# Substitutions in an antibody Fv against a Streptococcus conjugal transfer protein

The target was a conjugal transfer protein from Streptococcus.

Target sequence: MNIHINSKRALKPIIENNVYEAYQNNERSLDFLVLFPITDKEASTIIDICRSYPVVLDAKWRFDSLIFTVYLKH

Starting Fv, numbered sequentially along each chain: VH: QVQLQESGPGLVKPSQTLSLTCSFSGFSLSTSGIGVGWIRQPSGKGLEWLAYIWSDDYKLYNPSLKSRLTISKDTSKNQVSLKITSVTAADTAVYFCARKRDDEFDYWGQGTLVTVSS VL: DIQMTQSTSSLSASVGDRVTITCRASQRIYGILAWYQQKPGKAVKLLIYYAKELESGVPSRFSGSGSGTDYTLTISSLQQEDFATYFCQQDNQSSVTFGQGTKLEIK

Computed backbone of the complex, before any changes:
């Protein structure tokens, strides 16, 4: 299920809120549908922030589908 | 400085149409990513969202009231209007307008009381 | 529609107390949750957005937490000016709904 993100202001708090909950529930990954344009630099910054969370294995921005995927450790 | 102010008729008879105007300053609906919404509060009760309109003219209505509501904007006048048709005593409330920023309302007016009285 | 429930309608506390107000959603709201303060004769004030983000100009004694369906607003050391009614609010892009409110009163 894609979690909708409606603004730049929502990116960090919504990703963080859902990443830790999903990890506690043994989920492997999360998809966020980003409903506004972001630049390649902004996407790279968000990827780096996501990788800094202890429970996160990796993160990828999929510009063709506007999906930001966060992969969780087991 | 962001400010919003509601104006309305004060008293409306049952079955009539209630018309409300939100006049605001300190921002413009020509700016993308913001909107204005209407919320009401009957005396001693909670908040009920009615509608919002976005800068790109996207509109969303409370599903339980949608058939009675019309929201519109006049960007050049910094005004947003709401009409509620076929009013009853249940529509007696304080009516607020508020700026919608993302998924929240960051600035609110003081509210205007509307009484529906037979 | 998503129902937002604040199970406590009224709460009594003293200046200096730590106060927690709860809000439960009828289904997951993914952290898309705001808290508001309402006082008689004053405009409603946004305190917290996206569950834990403090609005500019709001004192740091206010904080928010929660995930899934269960969310809380905490006032770490209650001040005289904090006696008010507090509402939670969700937006699921189909409707906006508020909790019924929790009135915080002087003990």
């Amino acid at each position: 299920m894609n979690i909708h993100i409606n603004s730049k202001r929502a990116l960090k708090p919504i990703i963080e809120n859902n990443v830790y909950e999903a990890y506690q529930n043994n989920e492997r990954s999360l998809d966020f549908l980003v409903l506004f344009p972001i630049t390649d630099k902004e996407a790279s910054t968000i990827i780096d922030i996501c990788r800094s969370y202890p429970v996160v294995l990796d993160a990828k921005w999929r510009f063709d589908s506007l999906i930001f995927t966060v992969y969780l450790k087991h | 400085q962001v400010q919003l102010q509601e104006s309305g008729p004060g008293l409306v008879k049952p079955s009539q149409t209630l018309s409300l105007t939100c006049s605001f300053s300190g921002f413009s609906l020509s700016t993308s990513g913001i909107g204005v919404g209407w919320i009401r509060q009957p005396s001693g009760k909670g908040l009920e969202w009615l509608a919002y309109i976005w800068s790109d003219d996207y509109k969303l209505y409370n599903p339980s009231l949608k058939s009675r509501l019309t929201i519109s904007k006049d960007t050049s006048k910094n005004q947003v209007s709401l009409k509620i048709t076929s009013v009853t005593a249940a529509d007696t409330a304080v009516y607020f307008c508020a700026r919608k920023r993302d998924d929240e309302f960051d600035y609110w007016g003081q509210g205007t009381l509307v009484t529906v009285s037979s | 529609d998503i129902q937002m429930t604040q199970s406590t309608s009224s709460l009594s506390a003293s200046v200096g107390d730590r106060v927690t107000i709860t809000c439960r959603a009828s289904q997951r709201i993914y952290g898309i949750l705001a808290w508001y303060q309402q006082k008689p004769g004053k405009a409603v004030k946004l305190l917290i957005y996206y569950a834990k983000e403090l609005e500019s100009g709001v004192p740091s004694r206010f904080s928010g937490s929660g995930s899934g369906t269960d969310y809380t607003l905490t006032i770490s050391s209650l001040q005289q000016e904090d006696f008010a009614t507090y509402f939670c609010q969700q937006d699921n892009q189909s409707s906006v709904t508020f909790g019924q409110g929790t009135k915080l009163e002087i003990k």

All structures and binding outcomes were computed predictions, not measurements.

## VH D102E and VL Y30N

Carrying VH D102E and VL Y30N, the Fv was predicted to bind far more weakly than the starting design. VH D102 had hydrogen-bonded to target S7 and paired with target R9, while VL Y30 had rested against target I3 and N18. The mutant could not be placed reliably, and neither substitution could be singled out.

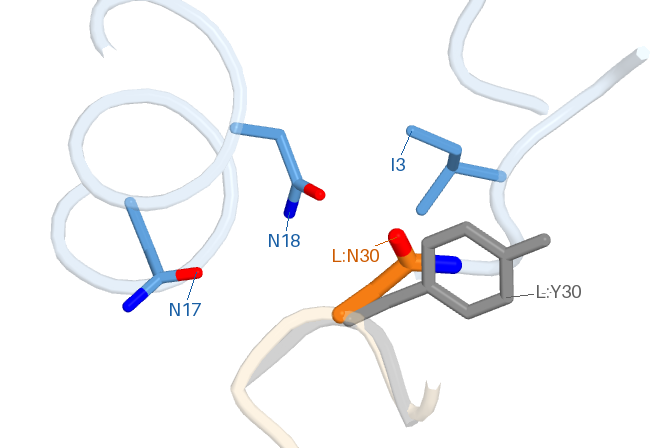
VL Y30N is overlaid on the earlier pose, with the old side chain gray, the new one orange and target I3, N17 and N18 blue. Here and below, any dashes link polar atoms that lie close in one sampled model; the text goes by what most predictions agree on, which may be fewer bonds.

## VL R28L and K52D

With VL R28L and K52D, affinity was expected to decrease sharply. VL R28 and K52 had formed salt bridges with target E21 and E16, respectively. No dependable pose emerged, plausibly because both acidic residues lost their positive partners.

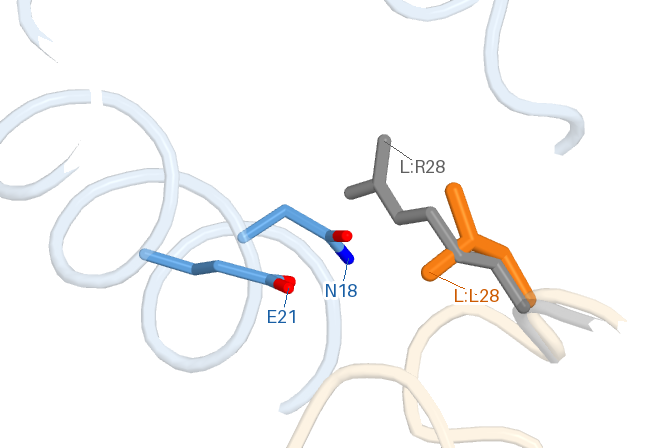
VL R28L is overlaid on the earlier pose beside target N18 and E21.

## VH D103G and VL R28V

When VH D103G and VL R28V were tried, modelled binding dropped steeply. The pose was uncertain, but glycine lacks the VH D103 side chain, a likely source of the hydrogen bond to target N6, and valine cannot form a salt bridge with target E21.

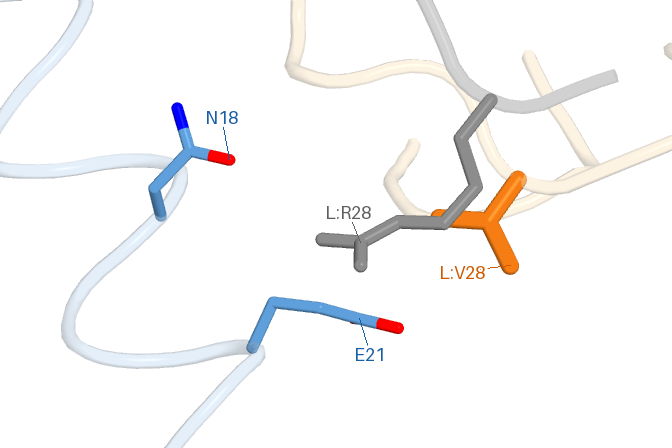
VL R28V is shown with target N18 and E21.

## VL Y30N and I32Y

The VL Y30N and I32Y mutant's predicted grip was tighter, and it became the incumbent. In CDR-L1, I32 had only grazed target H4 and I14. Tyrosine hydrogen-bonded to the backbone of target H4 and N6 and packed against both, as well as A10 and I14. VL N30 kept the contact with target I3 and the backbone hydrogen bond to N18, but no longer packed against N18.

Elsewhere, VH E104 gained a salt bridge with target R9, VL Y50 a hydrogen bond to target S7, and VL S67 contact with target E21, while VL Y49 lost contact with target R9. The tyrosine's reach and hydroxyl offered a plausible explanation, although its effect was not isolated.

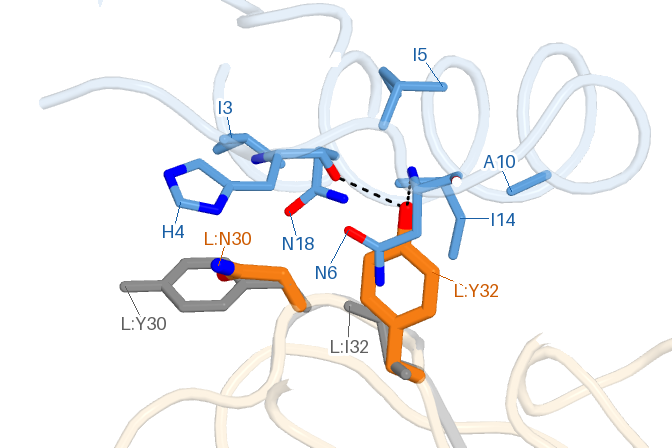
VL Y30N and I32Y are shown with target I3, H4, N6, A10, I14 and N18.

## VH R101N and VL Q93G

Predicted binding deteriorated greatly with VH R101N and VL Q93G. VH R101 had lain against target R9 despite their like charges, and VL Q93 against target N6. Without a trustworthy pose, the cause remained unresolved.

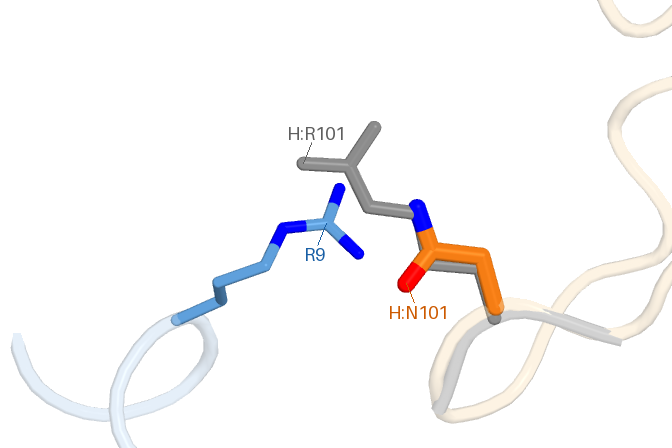
VH R101N is overlaid on the earlier pose beside target R9.

## VL K52R and Q93G

With VL K52R and Q93G, the Fv ranked far below the incumbent in predicted binding and had no reliable pose. Arginine retained the charge that had paired with target E16, whereas glycine removed the side chain contacting target N6. Two losses sharing Q93G cast suspicion on that substitution.

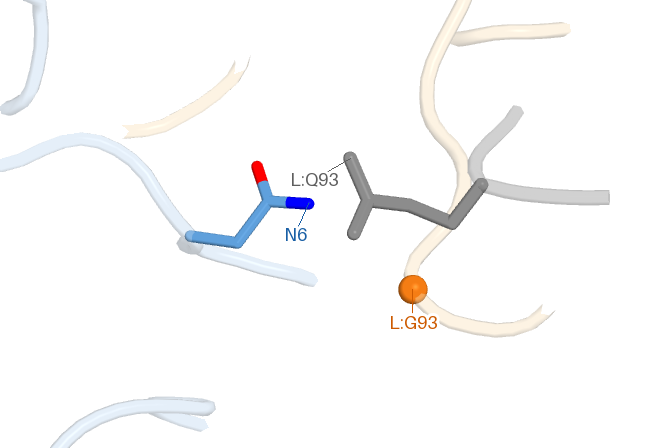
VL Q93G is shown with target N6.

## VH W54L and R101N

Carrying VH W54L and R101N, the Fv formed a stronger predicted interaction, and both were kept. VH N101 made hydrogen bonds to target R9, including a backbone bond, and probably relieved the repulsion between arginines. VH position 54 made no persistent target contact before or after, though an indirect contribution remained possible. The result further implicated VL Q93G in the earlier loss with VH R101N.

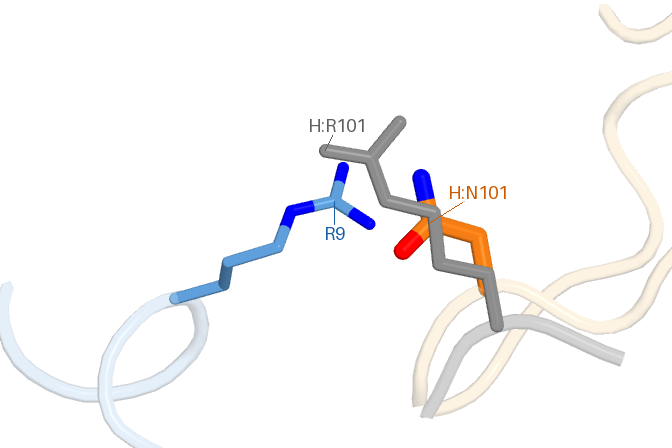
VH R101N is shown with target R9.

## VL R28K and Y32D

With VL R28K and Y32D, affinity was expected to fall sharply, and the pose was unresolved. Aspartate was probably too short and polar to replace a ring that covered target A10 and I14 and reached the target backbone. Lysine kept the charge facing target E21, but not arginine's geometry.

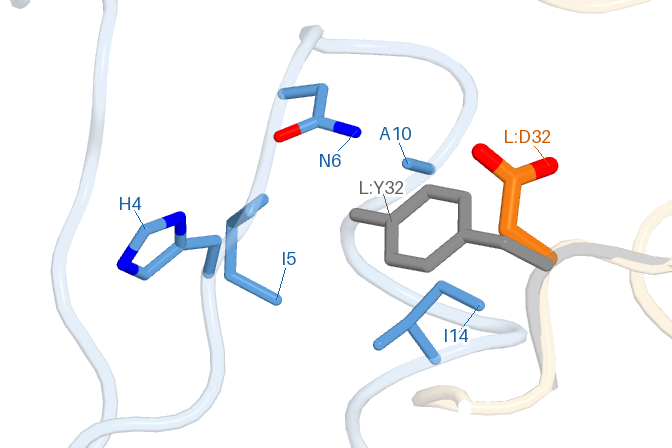
VL Y32D is overlaid on the earlier pose beside target H4, N6, A10 and I14.

## VH D102E and VL Q93F

When VH D102E and VL Q93F were tried, modelled binding dropped markedly. VH E102 still touched target S7, and VL F93 still touched target N6. Target R9 lost a hydrogen bond from VH N101 and gained contact with VL Y49. These modest shifts did not explain so large a loss.

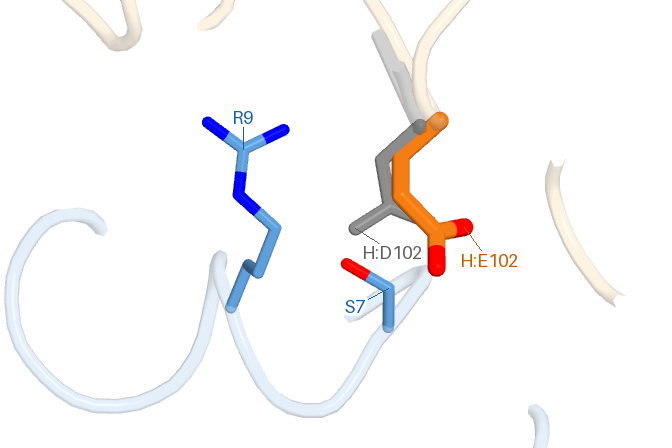
VH D102E is shown with target S7 and R9.

## VH D102T and VL Y50W

The VH D102T and VL Y50W mutant's predicted grip was far looser, and its placement uncertain. VL Y50 had lain across target helix residues R9, A10, P13 and I14, where tryptophan may have been too bulky. Threonine also removed a negative charge near target S7 and R9.

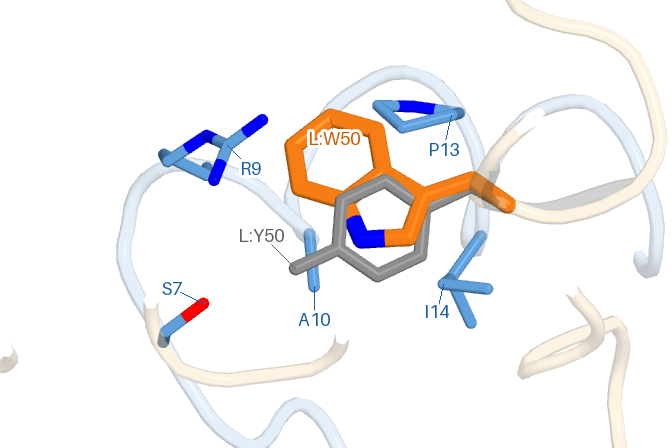
VL Y50W is overlaid on the earlier pose beside target R9, A10, P13 and I14.

## VL R28K and Y32I

Computed binding deteriorated severely with VL R28K and Y32I, leaving no credible pose. Restoring isoleucine presumably gave up the tyrosine's hydrogen bonds to target H4 and N6. However, R28K again altered the partner of target E21, so the effects were inseparable.

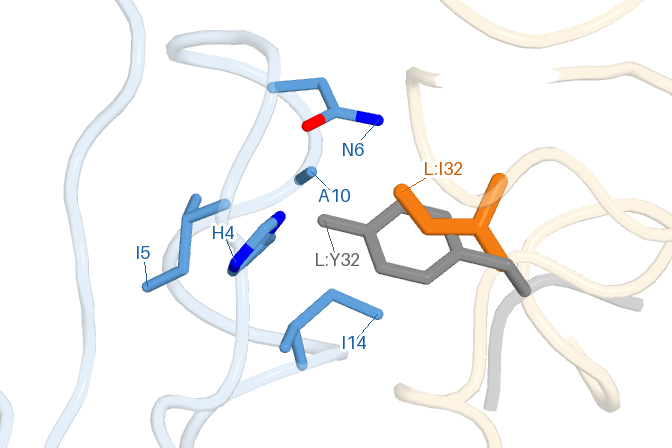
VL Y32I is shown with target H4, N6, A10 and I14.

## VH Y58K and VL K52R

With VH Y58K and VL K52R, the Fv ranked above the incumbent in predicted binding and replaced it. VH position 58 had no lasting target contact in either form, and VL position 52 traded a marginal contact with target E16 for one with N17. VH D103 regained its hydrogen bond to target N6, while VH N101 lost one to target R9. The contacts gave no clear reason for the gain.

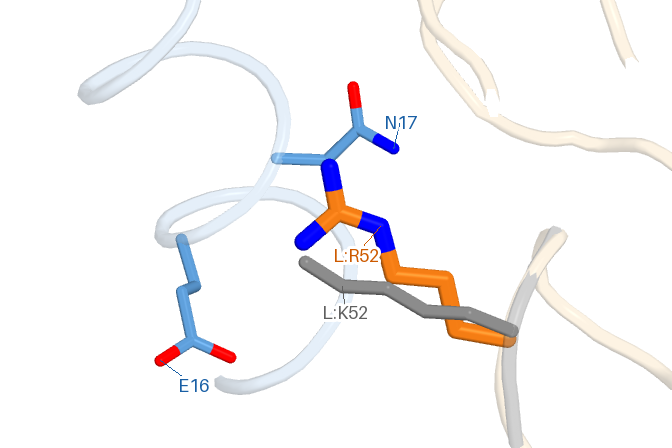
VL K52R is shown with target E16 and N17.

## VH N101D and VL R52D

Carrying VH N101D and VL R52D, the Fv was predicted to bind far more weakly. VH D101 added a salt bridge to target R9, but VL D52 lost touch with the target and VH D103 lost its bond to target N6. Aspartate at VL position 52 may have been repelled by target E16, consistent with the earlier K52D mutant.

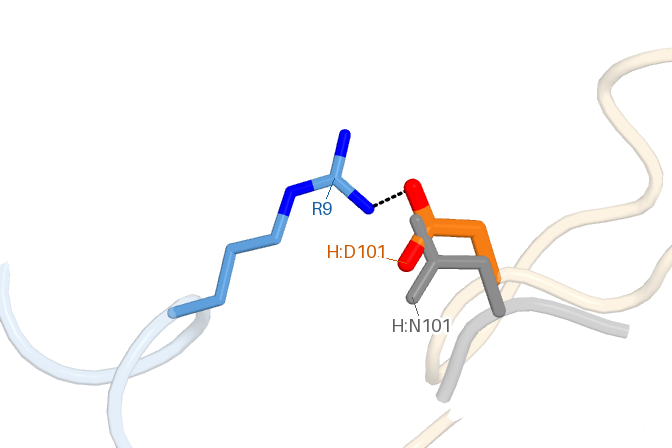
VH N101D is shown with target R9.

## VL R28A and N30D

With VL R28A and N30D, affinity was expected to decrease greatly, and no pose was convincing. Alanine could not pair with target E21, and aspartate introduced a possibly unfavorable charge where VL N30 had met target I3 and N18.

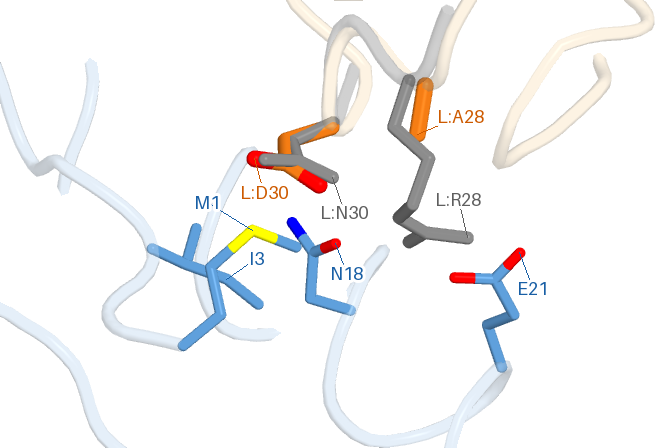
VL R28A and N30D are overlaid on the earlier pose beside target M1, I3, N18 and E21.

## VL N30L and Y32M

When VL N30L and Y32M were tried, modelled binding fell steeply and the pose became uncertain. Leucine replaced a polar residue beside target I3 and N18. Methionine lacked the ring and hydroxyl that had engaged target H4, N6, A10 and I14, suggesting that hydrophobicity alone was insufficient here.

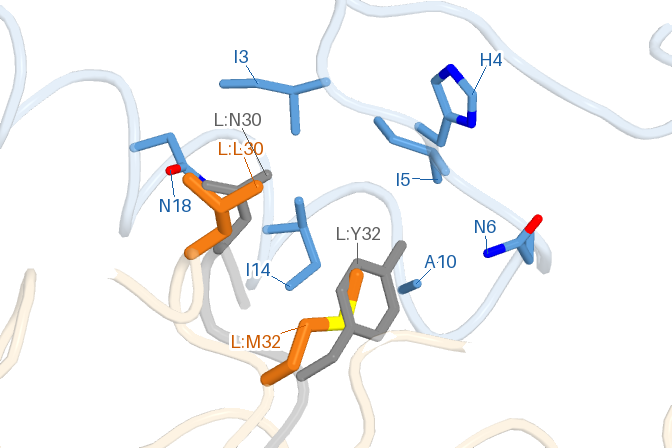
VL N30L and Y32M are shown with target I3, H4, N6, A10, I14 and N18.

## VL R52T and E53L

The VL R52T and E53L mutant's predicted grip was about the same, and the incumbent was retained. VL T52 gave up a glancing contact with target N17, while VL L53 rested on target P13 as glutamate had. That contact apparently did not require a charge.

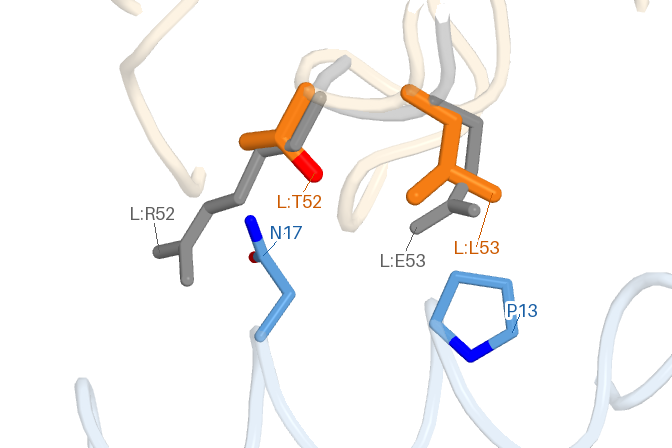
VL R52T and E53L are shown with target P13 and N17.

## Final design and target preferences

The best design carried VH W54L, Y58K and R101N with VL Y30N, I32Y and K52R. It was predicted to bind far better than the start, with a confidently modelled interface.

Final sequence: VH: QVQLQESGPGLVKPSQTLSLTCSFSGFSLSTSGIGVGWIRQPSGKGLEWLAYILSDDKKLYNPSLKSRLTISKDTSKNQVSLKITSVTAADTAVYFCARKNDDEFDYWGQGTLVTVSS VL: DIQMTQSTSSLSASVGDRVTITCRASQRINGYLAWYQQKPGKAVKLLIYYARELESGVPSRFSGSGSGTDYTLTISSLQQEDFATYFCQQDNQSSVTFGQGTKLEIK

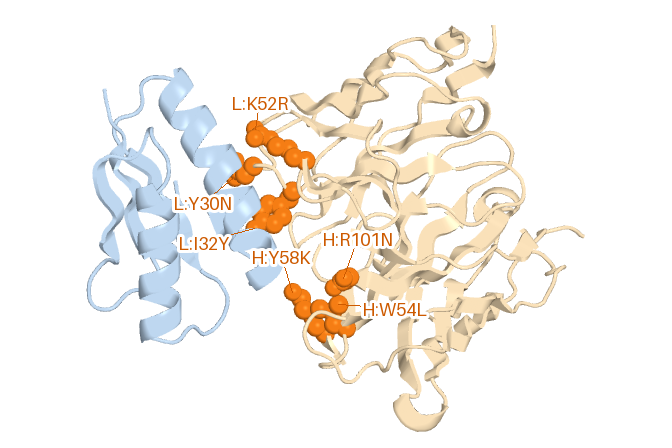
The final complex is shown with the target pale blue, the Fv pale orange and the substituted side chains as orange spheres.

The predictions favored tyrosines at VL 32 and 50 covering target A10 and I14, with the former also bonding to the backbone of target H4 and N6. Around target R9, they favored neutral VH N101 alongside acidic VH D102 and E104. VH D103 and VL Q93 engaged target N6, VL N30 met target I3 and N18, and VL R28 paired with target E21. VL positions 52 and 53 tolerated a neutral pair.

The predictions disfavored every mutant that replaced VL R28, Y32, Y50 or Q93, or VH D102 or D103, even conservatively, or that put aspartate at VL 52. Because substitutions always came in pairs, these were cautions rather than isolated effects.